# Binder edits against a bacterial NUDIX hydrolase

The surface of the target that the binder covers is largely hydrophobic. Leucines, valines and aromatic side chains on neighbouring strands form its centre, with loops and a short helical stretch at its edges. The target is a NUDIX hydrolase from Bacteria, and the binder is a 65-residue minibinder. Both the complexes and the affinity outcomes reported here are computed from models, not measured in the laboratory.

Target sequence: MAADHDPGALILAAGGIIEKASATGPLVALVFREGHNNQWSLPKGKQDPGETLLETACREVEEETGCRVRLTGFGGVTHYYHGRLPKVVLYWRMALVEDGNFTPSDEVQAVSWLPPAKAAARVAHEDERQLLCKIYKLKAQG

Starting binder sequence: MRVEVTVRFRRRDDGDEEIEVEIPIIDDDLESVRITIRARRVRVGGRRKYFLSVTVENLDEEEER

Co-folded model of the target and the binder:
């Protein structure tokens, strides 16, 4: 069946690692997802029809956090299974331009800004933790 | 910044399937990279499983002497 052999067998998604300055150093945004076993994660989502992965990353970040952002580079890639299908998420590094009006949704119920070490400890997925550790040059115990 | 996606599919005679996704991310000012995702679907115990390989190549780096 063509469905078993087409792009629908691999889920592509995109998201962002949003950084803002604070008096004590950089902070990174995480989102809380009640529908995913009450987990904190990086903002991300699946492509809409007609989007590039970069457009998806920017749209999902703005939708999930309410923030306007500026790209600062490519962050990295995570992958895991979503149900039976492998999922690959591309993350861009982003700088906060304007802290917007966060509104809880069915998908995201809270946003938290954390120092990178705390954000890495908080994310539920090991791949996201490793990504943050690589970007911010963190160690498991510091 | 430009982001392109190329997807290639191949079914082998033994039933294995390969999906290769190549994603160049090109920028004049920021770091340029190419992401290559290779997924091979095999049957294990009557179920389908994917083995993924994901590589990220920096396109701005050159070998230095």
């Amino acid at each position: 069946m063509a469905a078993d052999h087409d792009p629908g067998a691999l889920i592509l998604a995109a998201g962002g690692i949003i950084e803002k300055a604070s008096a004590t150093g950089p902070l990174v945004a995480l989102v809380f997802r009640e529908g995913h076993n009450n987990q904190w994660s990086l903002p991300k989502g699946k492509q809409d029809p007609g989007e590039t992965l970069l457009e998806t990353a920017c749209r999902e970040v703005e939708e999930e956090t309410g923030c306007r952002v500026r790209l600062t580079g490519f962050g990295g890639v995570t992958h895991y299974y979503h149900g039976r299908l492998p999922k690959v998420v591309l993350y861009w590094r982003m700088a906060l331009v304007e802290d917007g009006n966060f509104t809880p949704s069915d998908e995201v119920q809270a946003v938290s800004w954390l120092p990178p070490a705390k954000a890495a400890a908080r994310v539920a997925h090991e791949d996201e933790r490793q990504l943050l550790c690589k970007i911010y040059k963190l160690k498991a115990q510091g | 910044m430009r982001v392109e996606v190329t997807v290639r599919f191949r079914r082998r005679d033994d039933g294995d399937e390969e999906i290769e996704v190549e994603i160049p991310i090109i920028d004049d000012d920021l770091e340029s990279v190419r992401i290559t995702i290779r997924a091979r679907r095999v049957r294990v115990g009557g179920r389908r499983k994917y083995f993924l390989s994901v590589t990220v190549e920096n396109l701005d780096e050159e070998e230095e002497r």

In the starting model, three binder strands supply most of the contacts. Ile23 and Ile25 on strand 2 meet the target's Leu53, Phe74, Leu90 and Trp92. Val33, Ile35 and Ile37 on strand 3 line up along Phe74, Val77, Val88 and Leu90. Tyr50, Leu52 and Val54 on strand 4 cover Ala9, Val77, His79 and Pro86, and the backbone of Tyr50 hydrogen-bonds to the target's Tyr81. At the edges, Met1 touches Leu54 and Trp92, Leu30 touches Thr72 and Gly73, and Arg47 sits near the target's Arg84, a pairing of like charges.

Each design below edits the working design, which is the best so far.

## Arg11→Phe and Arg41→His

Arg11 is on strand 1 and Arg41 on strand 3 of the binder. Neither has a steady contact with the target.

The pair is expected to reduce affinity, so the working design stays as it was. The model gives no clear placement for either new side chain, and the contacts do not explain the loss.

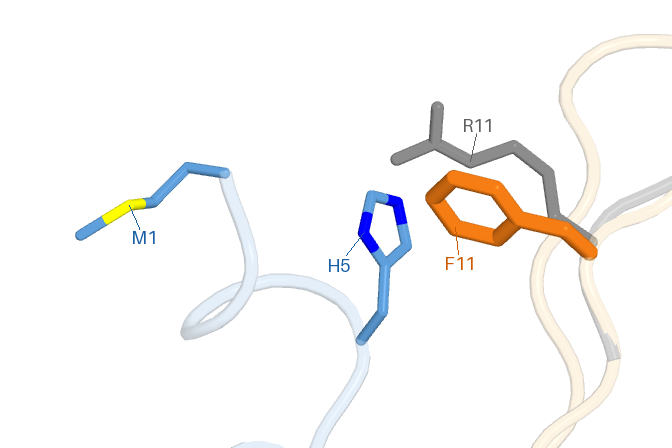
Close-up of Arg11→Phe laid onto the earlier design's pose, with the old side chain in gray, the new one in orange and the target's Met1 and His5 in blue. Dashes in these pictures mark polar contacts in a single prediction; the text counts only contacts that most of the models share.

## Val5→Ala and Leu52→Asn

Val5, in a binder loop, grazes the target's Leu53. Leu52, on strand 4, rests against His79 and Pro86.

Predicted affinity decreases, and neither edit is kept. The new contacts cannot be read with confidence. A likely reason is polarity, since Asn52 puts an amide where a hydrophobic side chain had been, though Ala5 may contribute.

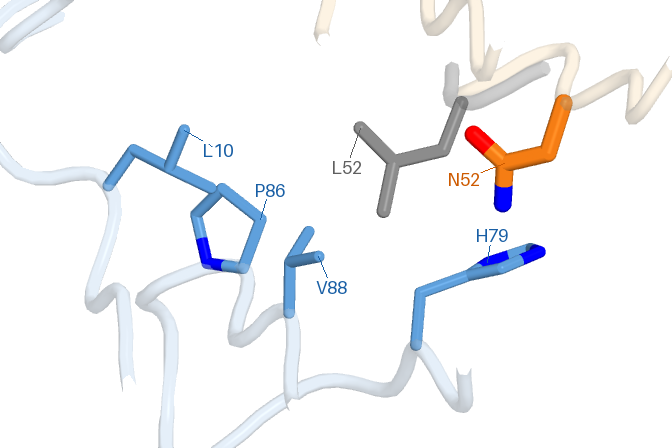
Close-up of Leu52→Asn, with the target's Leu10, His79, Pro86 and Val88.

## Val5→Ile, Glu17→Arg and Glu31→Phe

Val5 again starts from its light touch on Leu53. Glu17, on strand 2, has no steady target contact, and Glu31, in a loop, only brushes the target's Phe74.

This design, too, is expected to bind less well than the working design, which is retained. No reliable arrangement emerges for the three new side chains. With so little contact at these positions beforehand, the cause stays open.

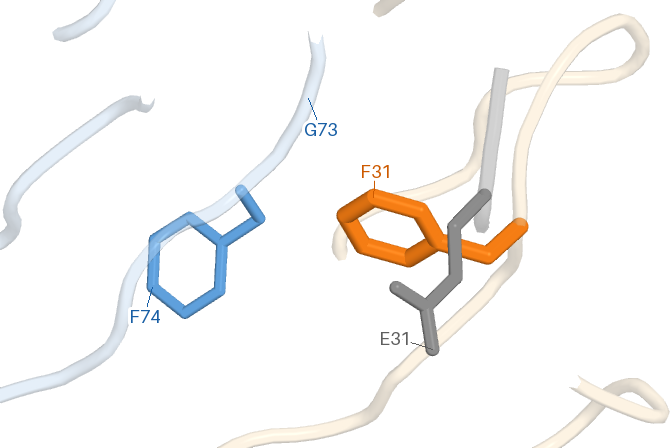
Close-up of Glu31→Phe, with the target's Gly73 and Phe74.

## Arg11→Gln, Val33→Gln and Arg48→Glu

Val33, on strand 3, lies against the target's Phe74. Arg11 on strand 1 and Arg48 on strand 4 have no steady target contact.

Predicted affinity decreases, and the edits are dropped. The variant's contacts are not resolved. Gln33 is polar and faces an aromatic ring, which may account for part of the loss, but the other two edits cannot be excluded.

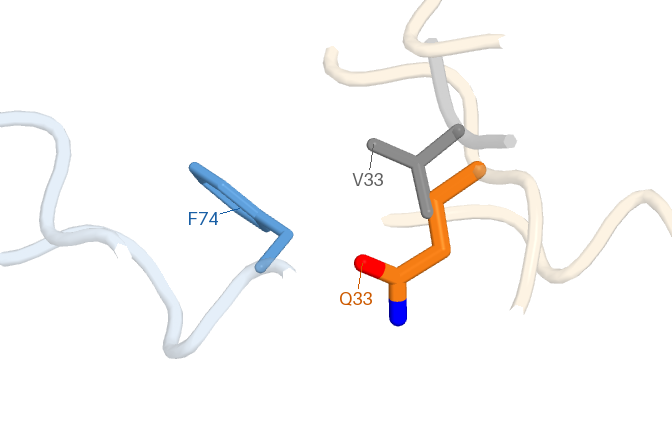
Close-up of Val33→Gln, with the target's Phe74.

## Asp13→Ser and Val33→Tyr

Asp13 is in a binder loop, away from the target. Val33 still has Phe74 as its neighbour.

Predicted affinity increases, and both edits are carried forward. Tyr33 keeps the contact with Phe74, Ser13 remains without one, and the binder's Ile37 gains Leu10. The larger, aromatic Tyr33 probably suits the Phe74 ring, although the two edits are not separated.

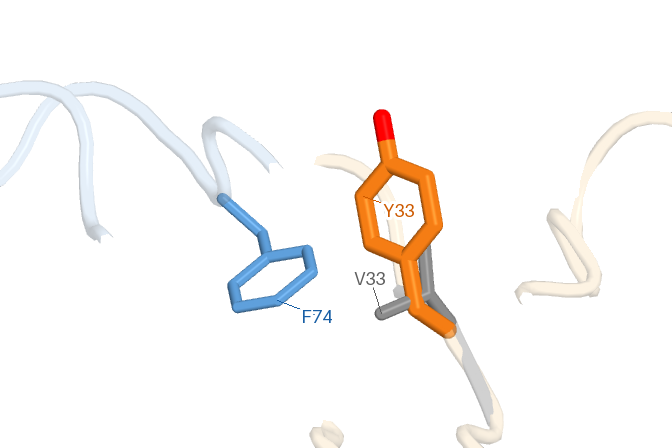
Close-up of Val33→Tyr, with the target's Phe74.

## Met1→Phe and Leu52→Phe

In the working design, Met1 touches the target's Leu54, Leu71 and Trp92, while Leu52 touches His79, Pro86 and Val88.

The design is expected to leave affinity about where it was, and the working design is unchanged. Phe52 adds Tyr80 and Tyr81 to its neighbours. Phe1 gives up Leu54 but reaches Gly73 and Phe74, and Ile35 gains Leu90. Both replacements are hydrophobic, like the originals, which may be why little changes, even with the extra contacts.

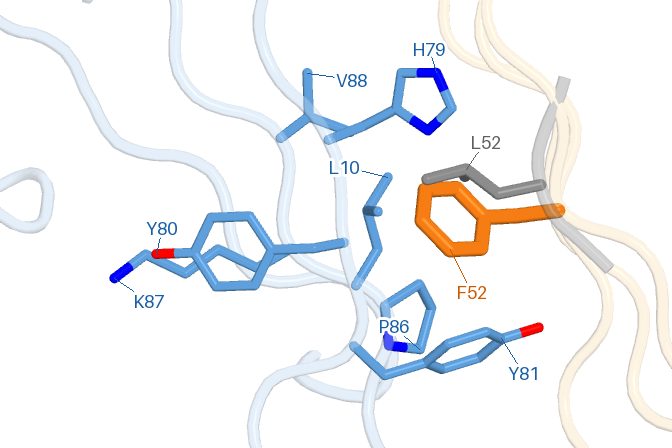
Close-up of Leu52→Phe, with the target's Leu10, His79, Tyr80, Tyr81, Pro86, Lys87 and Val88.

## Leu30→Phe and Ile37→Arg

Leu30, in a binder loop, contacts the target's Thr72. Ile37, on strand 3, sits between Leu10 and Val88.

Predicted affinity decreases sharply, and neither edit is adopted. The model no longer places the interface clearly. Arg37 brings a positive charge to a hydrophobic spot, a plausible main cost, but Phe30 arrives with it.

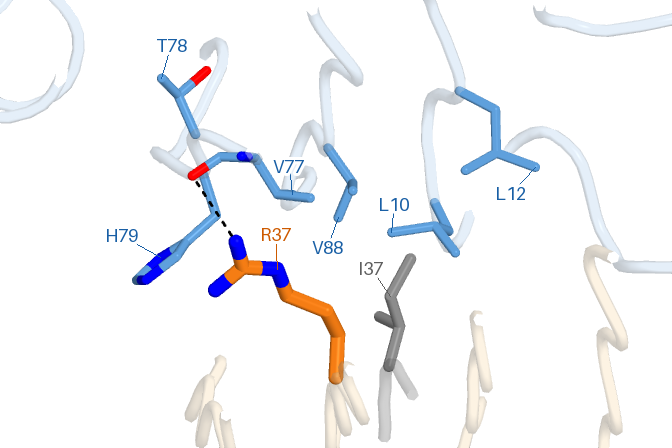
Close-up of Ile37→Arg, with the target's Leu10, Leu12, Val77, Thr78, His79 and Val88.

## Met1→Ser, Leu30→Tyr and Tyr33→Asp

All three residues touch the target: Met1 meets Leu54, Leu71 and Trp92, Leu30 meets Thr72, and Tyr33 meets Phe74.

The combination is expected to reduce affinity, so Met1, Leu30 and Tyr33 remain. Its contacts cannot be assigned. Ser1 is small and polar and Asp33 is charged, so both probably fit this hydrophobic surface poorly. Their shares cannot be told apart.

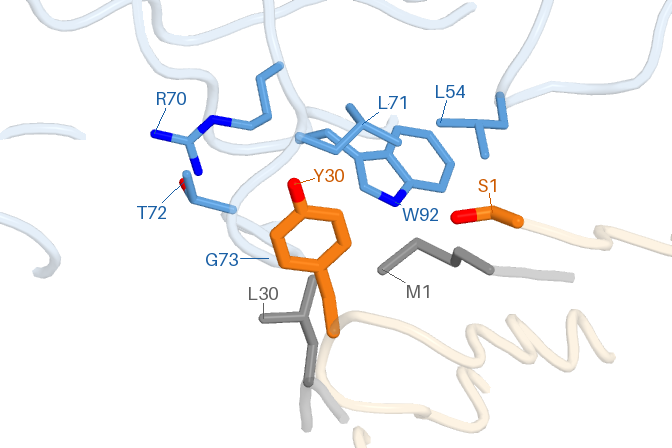
Close-up of Met1→Ser and Leu30→Tyr, with the target's Leu54, Arg70, Leu71, Thr72, Gly73 and Trp92.

## Leu30→Gly and Leu52→Pro

Leu30 provides the contact with Thr72, and Leu52 the contacts with His79, Pro86 and Val88.

A large drop in affinity is predicted, and the working design stands. No trustworthy set of new contacts is available. Both edits shrink the side chain, with glycine having none at all, so lost hydrophobic cover is a reasonable explanation.

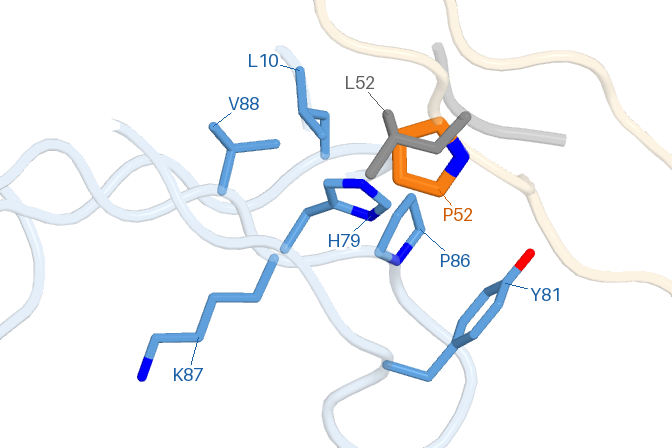
Close-up of Leu52→Pro, with the target's Leu10, His79, Tyr81, Pro86, Lys87 and Val88.

## Tyr33→Arg and Ile35→Val

These strand 3 neighbours both touch Phe74, and Ile35 also touches Val77.

Predicted affinity decreases, and the pair is not kept. The new side chains have no settled position in the model. Placing a positive charge at position 33 may be the costlier step, because Ile35→Val is only a small trim, but this design cannot show which edit matters.

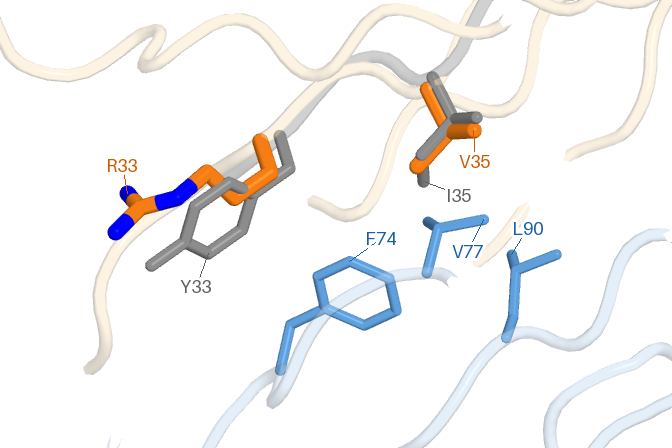
Close-up of Ile35→Val and Tyr33→Arg, with the target's Phe74, Val77 and Leu90.

## Ile19→Leu and Ile25→Asn

Both residues are on strand 2. Ile19 touches the target's Ala9, and Ile25 touches Phe74 and Trp92.

This design is expected to reduce affinity greatly, and the working design keeps both isoleucines. The contacts of the variant are unclear. Asn25 sets a polar group against two aromatic residues, the likelier source of trouble, since Leu19 remains hydrophobic.

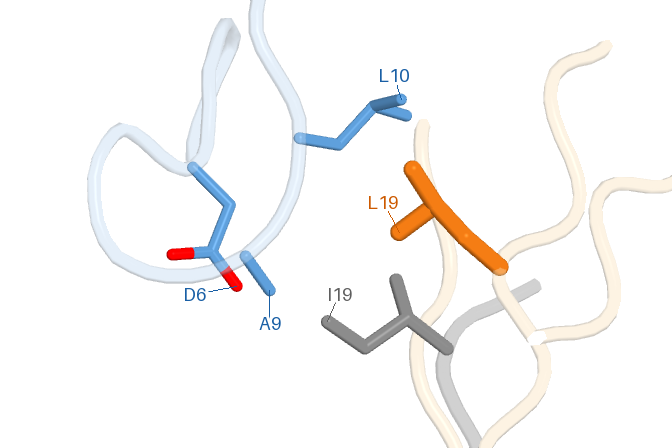
Close-up of Ile19→Leu laid onto the earlier design's pose, with the target's Asp6, Ala9 and Leu10.

## Met1→Phe and Tyr33→Lys

Met1 has its contacts with Leu54, Leu71 and Trp92, and Tyr33 its contact with Phe74.

Predicted affinity falls by a large margin, so neither edit is taken up. The variant has no well-defined interface to inspect. Phe1 made little difference alongside Phe52, which points tentatively to the charge of Lys33 beside Phe74.

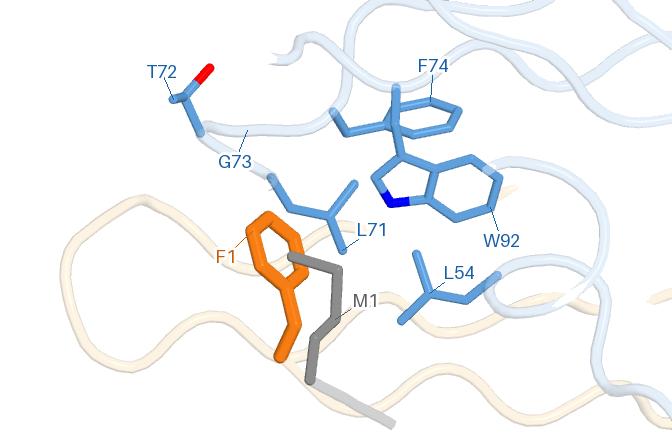
Close-up of Met1→Phe, with the target's Leu54, Leu71, Thr72, Gly73, Phe74 and Trp92.

## Val5→Met and Ile35→Val

Val5 touches the target's Leu53 from its loop. Ile35 touches Phe74 and Val77 from strand 3.

Predicted affinity increases strongly, and both edits join the working design. Met5 now contacts Leu12 instead of Leu53, while Val35 keeps Phe74 and Val77. Met5 is longer than valine and still hydrophobic, which may help it at Leu12, but the gain belongs to the pair.

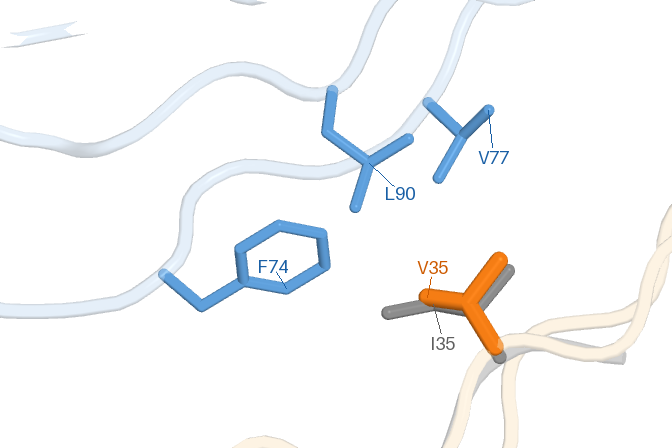
Close-up of Ile35→Val, with the target's Phe74, Val77 and Leu90.

## Asp16→Asn and Phe51→Val

Asp16, on strand 2, has no steady target contact. Phe51, on strand 4, only skims the target's Tyr81.

No real change in affinity is predicted, and the working design is left alone. Asn16 still makes no contact, and Val51 has the same faint touch on Tyr81. That fits positions that contribute little directly.

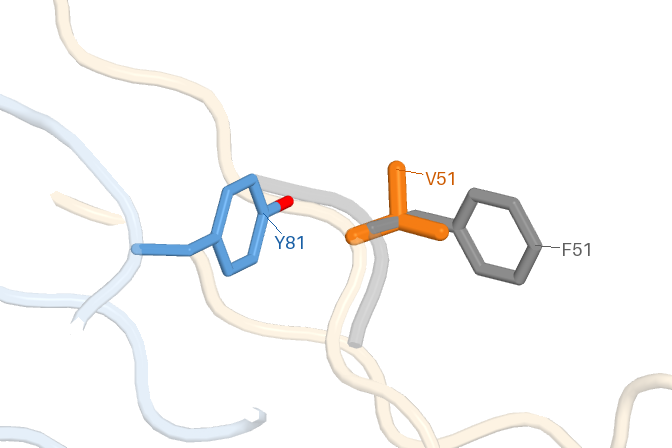
Close-up of Phe51→Val, with the target's Tyr81.

## Met5→Arg, Val35→Ile and Arg47→Glu

Met5 contacts Leu12, and Val35 contacts Phe74 and Val77. Arg47, on strand 4, lies against the target's Arg84 despite their like charges.

The design is expected to reduce affinity, and all three edits are discarded. Glu47 does form a salt bridge with Arg84, Arg5 still reaches Leu12, and Ile35 retains both neighbours, while Met1 loses Gly73. The charge on Arg5 may suit its hydrophobic partner poorly, but the contacts do not settle the matter.

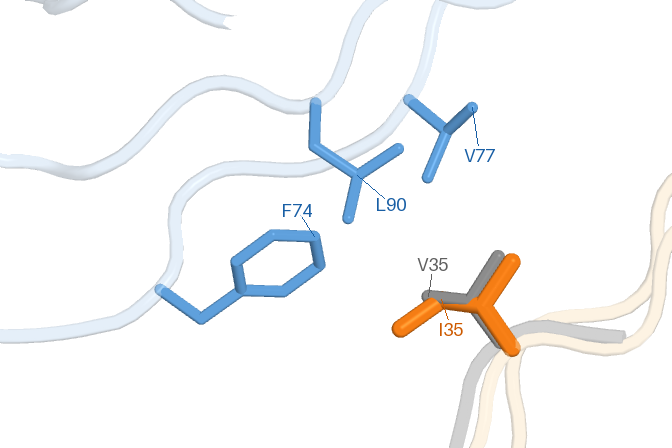
Close-up of Val35→Ile, with the target's Phe74, Val77 and Leu90.

## Asp27→Leu and Thr36→Asp

Asp27 is in a loop and Thr36 on strand 3. Neither has a steady contact with the target.

Predicted affinity decreases markedly, and the working design is kept. The model offers no dependable view of the new side chains, and the earlier contacts give no explanation.

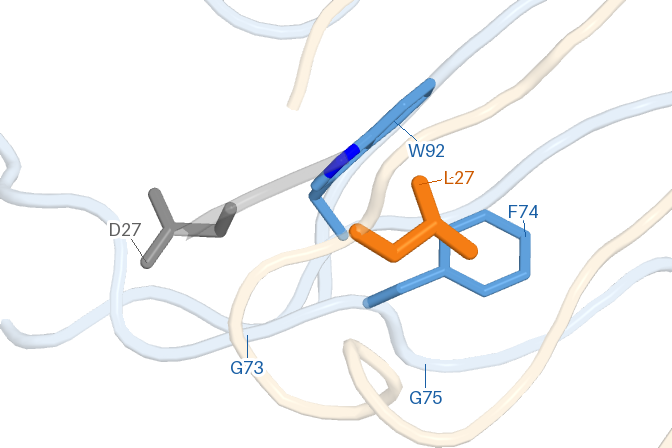
Close-up of Asp27→Leu laid onto the earlier design's pose, with the target's Gly73, Phe74, Gly75 and Trp92.

## Ile25→Thr and Arg41→Thr

Ile25 lies against Phe74 and Trp92. Arg41 has no steady target contact.

A large loss of affinity is predicted, and neither threonine is retained. The binder moves to a different placement in which Thr25 and Thr41 both lack steady contacts. Met5 gains Thr52, Leu53 and Leu54, but Met1 loses Gly73 and Trp92, and Val3 loses Trp92. The smaller, more polar Thr25 probably holds the aromatic pair less well.

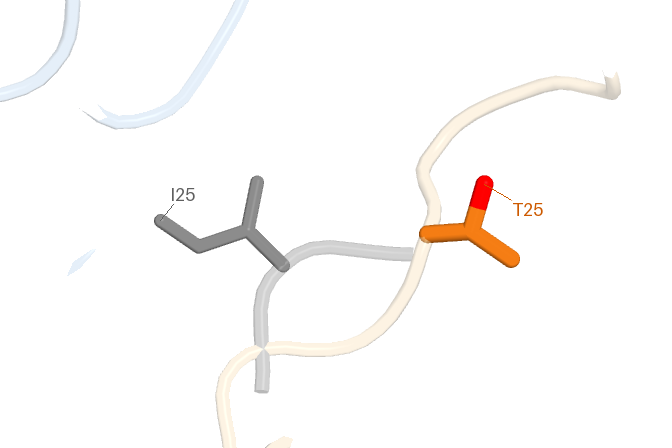
Close-up of Ile25→Thr, with the old binder laid onto the new pose and no target residue close enough to be drawn.

## Ile25→Met and Leu30→Phe

Ile25 has the same two aromatic partners, Phe74 and Trp92, and Leu30 touches Thr72.

Affinity is again expected to fall steeply, so the working design holds. The binder shifts, and Met25 has no steady contact. Phe30 touches Leu71, Thr72 and Gly73, Arg2 forms a salt bridge with the target's Glu55, and Met5 gains Thr52. Met1 loses Gly73 and Trp92, and Val3 loses Trp92. Met25 is hydrophobic, so a difference in shape from isoleucine may matter here.

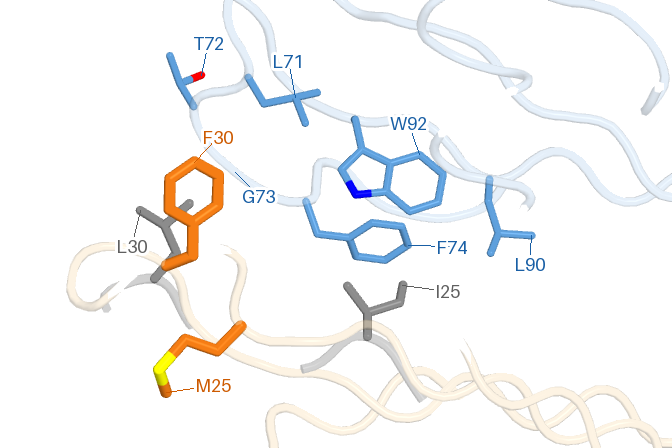
Close-up of Leu30→Phe and Ile25→Met, with the target's Leu71, Thr72, Gly73, Phe74, Leu90 and Trp92.

## Phe9→Ile, Lys49→Glu and Tyr50→Trp

Phe9 on strand 1 and Lys49 on strand 4 have no steady target contact. Tyr50, also on strand 4, touches Pro86, and its backbone hydrogen-bonds to Tyr81.

Predicted affinity increases, and all three edits are carried forward. Trp50 contacts both Ala9 and Pro86 and keeps the backbone hydrogen bond. Ile9 lightly meets Asp6 and Gly8, Glu49 has no steady contact, and Ile19 gains Leu10. The larger aromatic surface of Trp50 is a likely contributor, though not an isolated one.

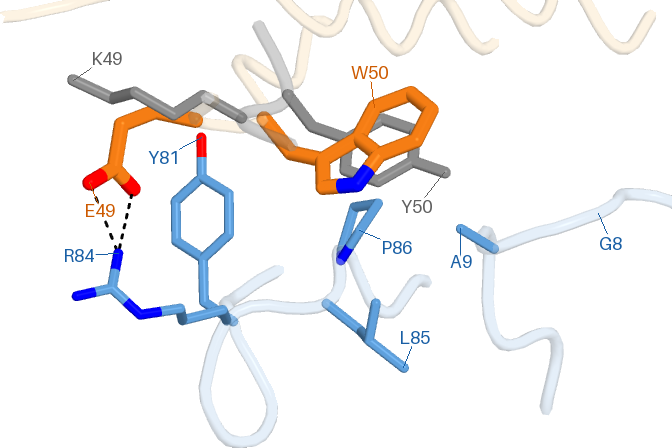
Close-up of Tyr50→Trp and Lys49→Glu, with the target's Gly8, Ala9, Tyr81, Arg84, Leu85 and Pro86.

## The best design overall

This last working design is the best of the series, with a predicted affinity far above that of the start. It carries Val5→Met, Phe9→Ile, Asp13→Ser, Val33→Tyr, Ile35→Val, Lys49→Glu and Tyr50→Trp.

Final binder sequence: MRVEMTVRIRRRSDGDEEIEVEIPIIDDDLESYRVTIRARRVRVGGRREWFLSVTVENLDEEEER

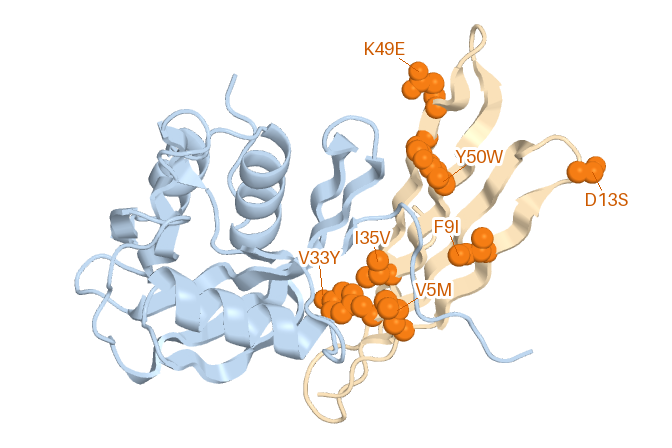
The whole final complex, with the target in pale blue, the binder in pale orange and the side chains that differ from the start as orange spheres.

## What this target wants from a binder

The predictions favor a continuous hydrophobic face across strands 2, 3 and 4, extended by the loop residues near the binder's start. Every design combines edits, so the lessons for single positions are provisional.

Position 25 gives the most consistent signal. Ile25 sits against Phe74 and Trp92, and Asn, Thr and Met all come with large predicted losses. Being hydrophobic is therefore not obviously enough. At position 33, beside Phe74, Tyr is favored, while designs with Gln, Asp, Arg or Lys do worse. Position 37 appears to need a hydrophobic residue such as Ile between Leu10 and Val88, and the one design with Arg there fares very badly.

Position 52 favors Leu, apparently tolerates Phe, and does poorly in designs with Asn or Pro. Trp50 appears useful for covering Ala9 and Pro86. Met5 is favored near Leu12 over Ala, Ile or Arg, and Val35 works well beside it. Leu30 is best left in place, since designs with Phe, Gly or Tyr all lose. Met1 should stay hydrophobic: the design with Ser loses, and Phe gives mixed results.

The predictions advise against placing polar or charged side chains on this hydrophobic centre. They also warn against judging by contacts alone. The salt bridge from Glu47 to Arg84 comes in a weaker design, and edits at positions 11, 27, 36 and 41, all without steady target contacts, appear in designs with predicted losses.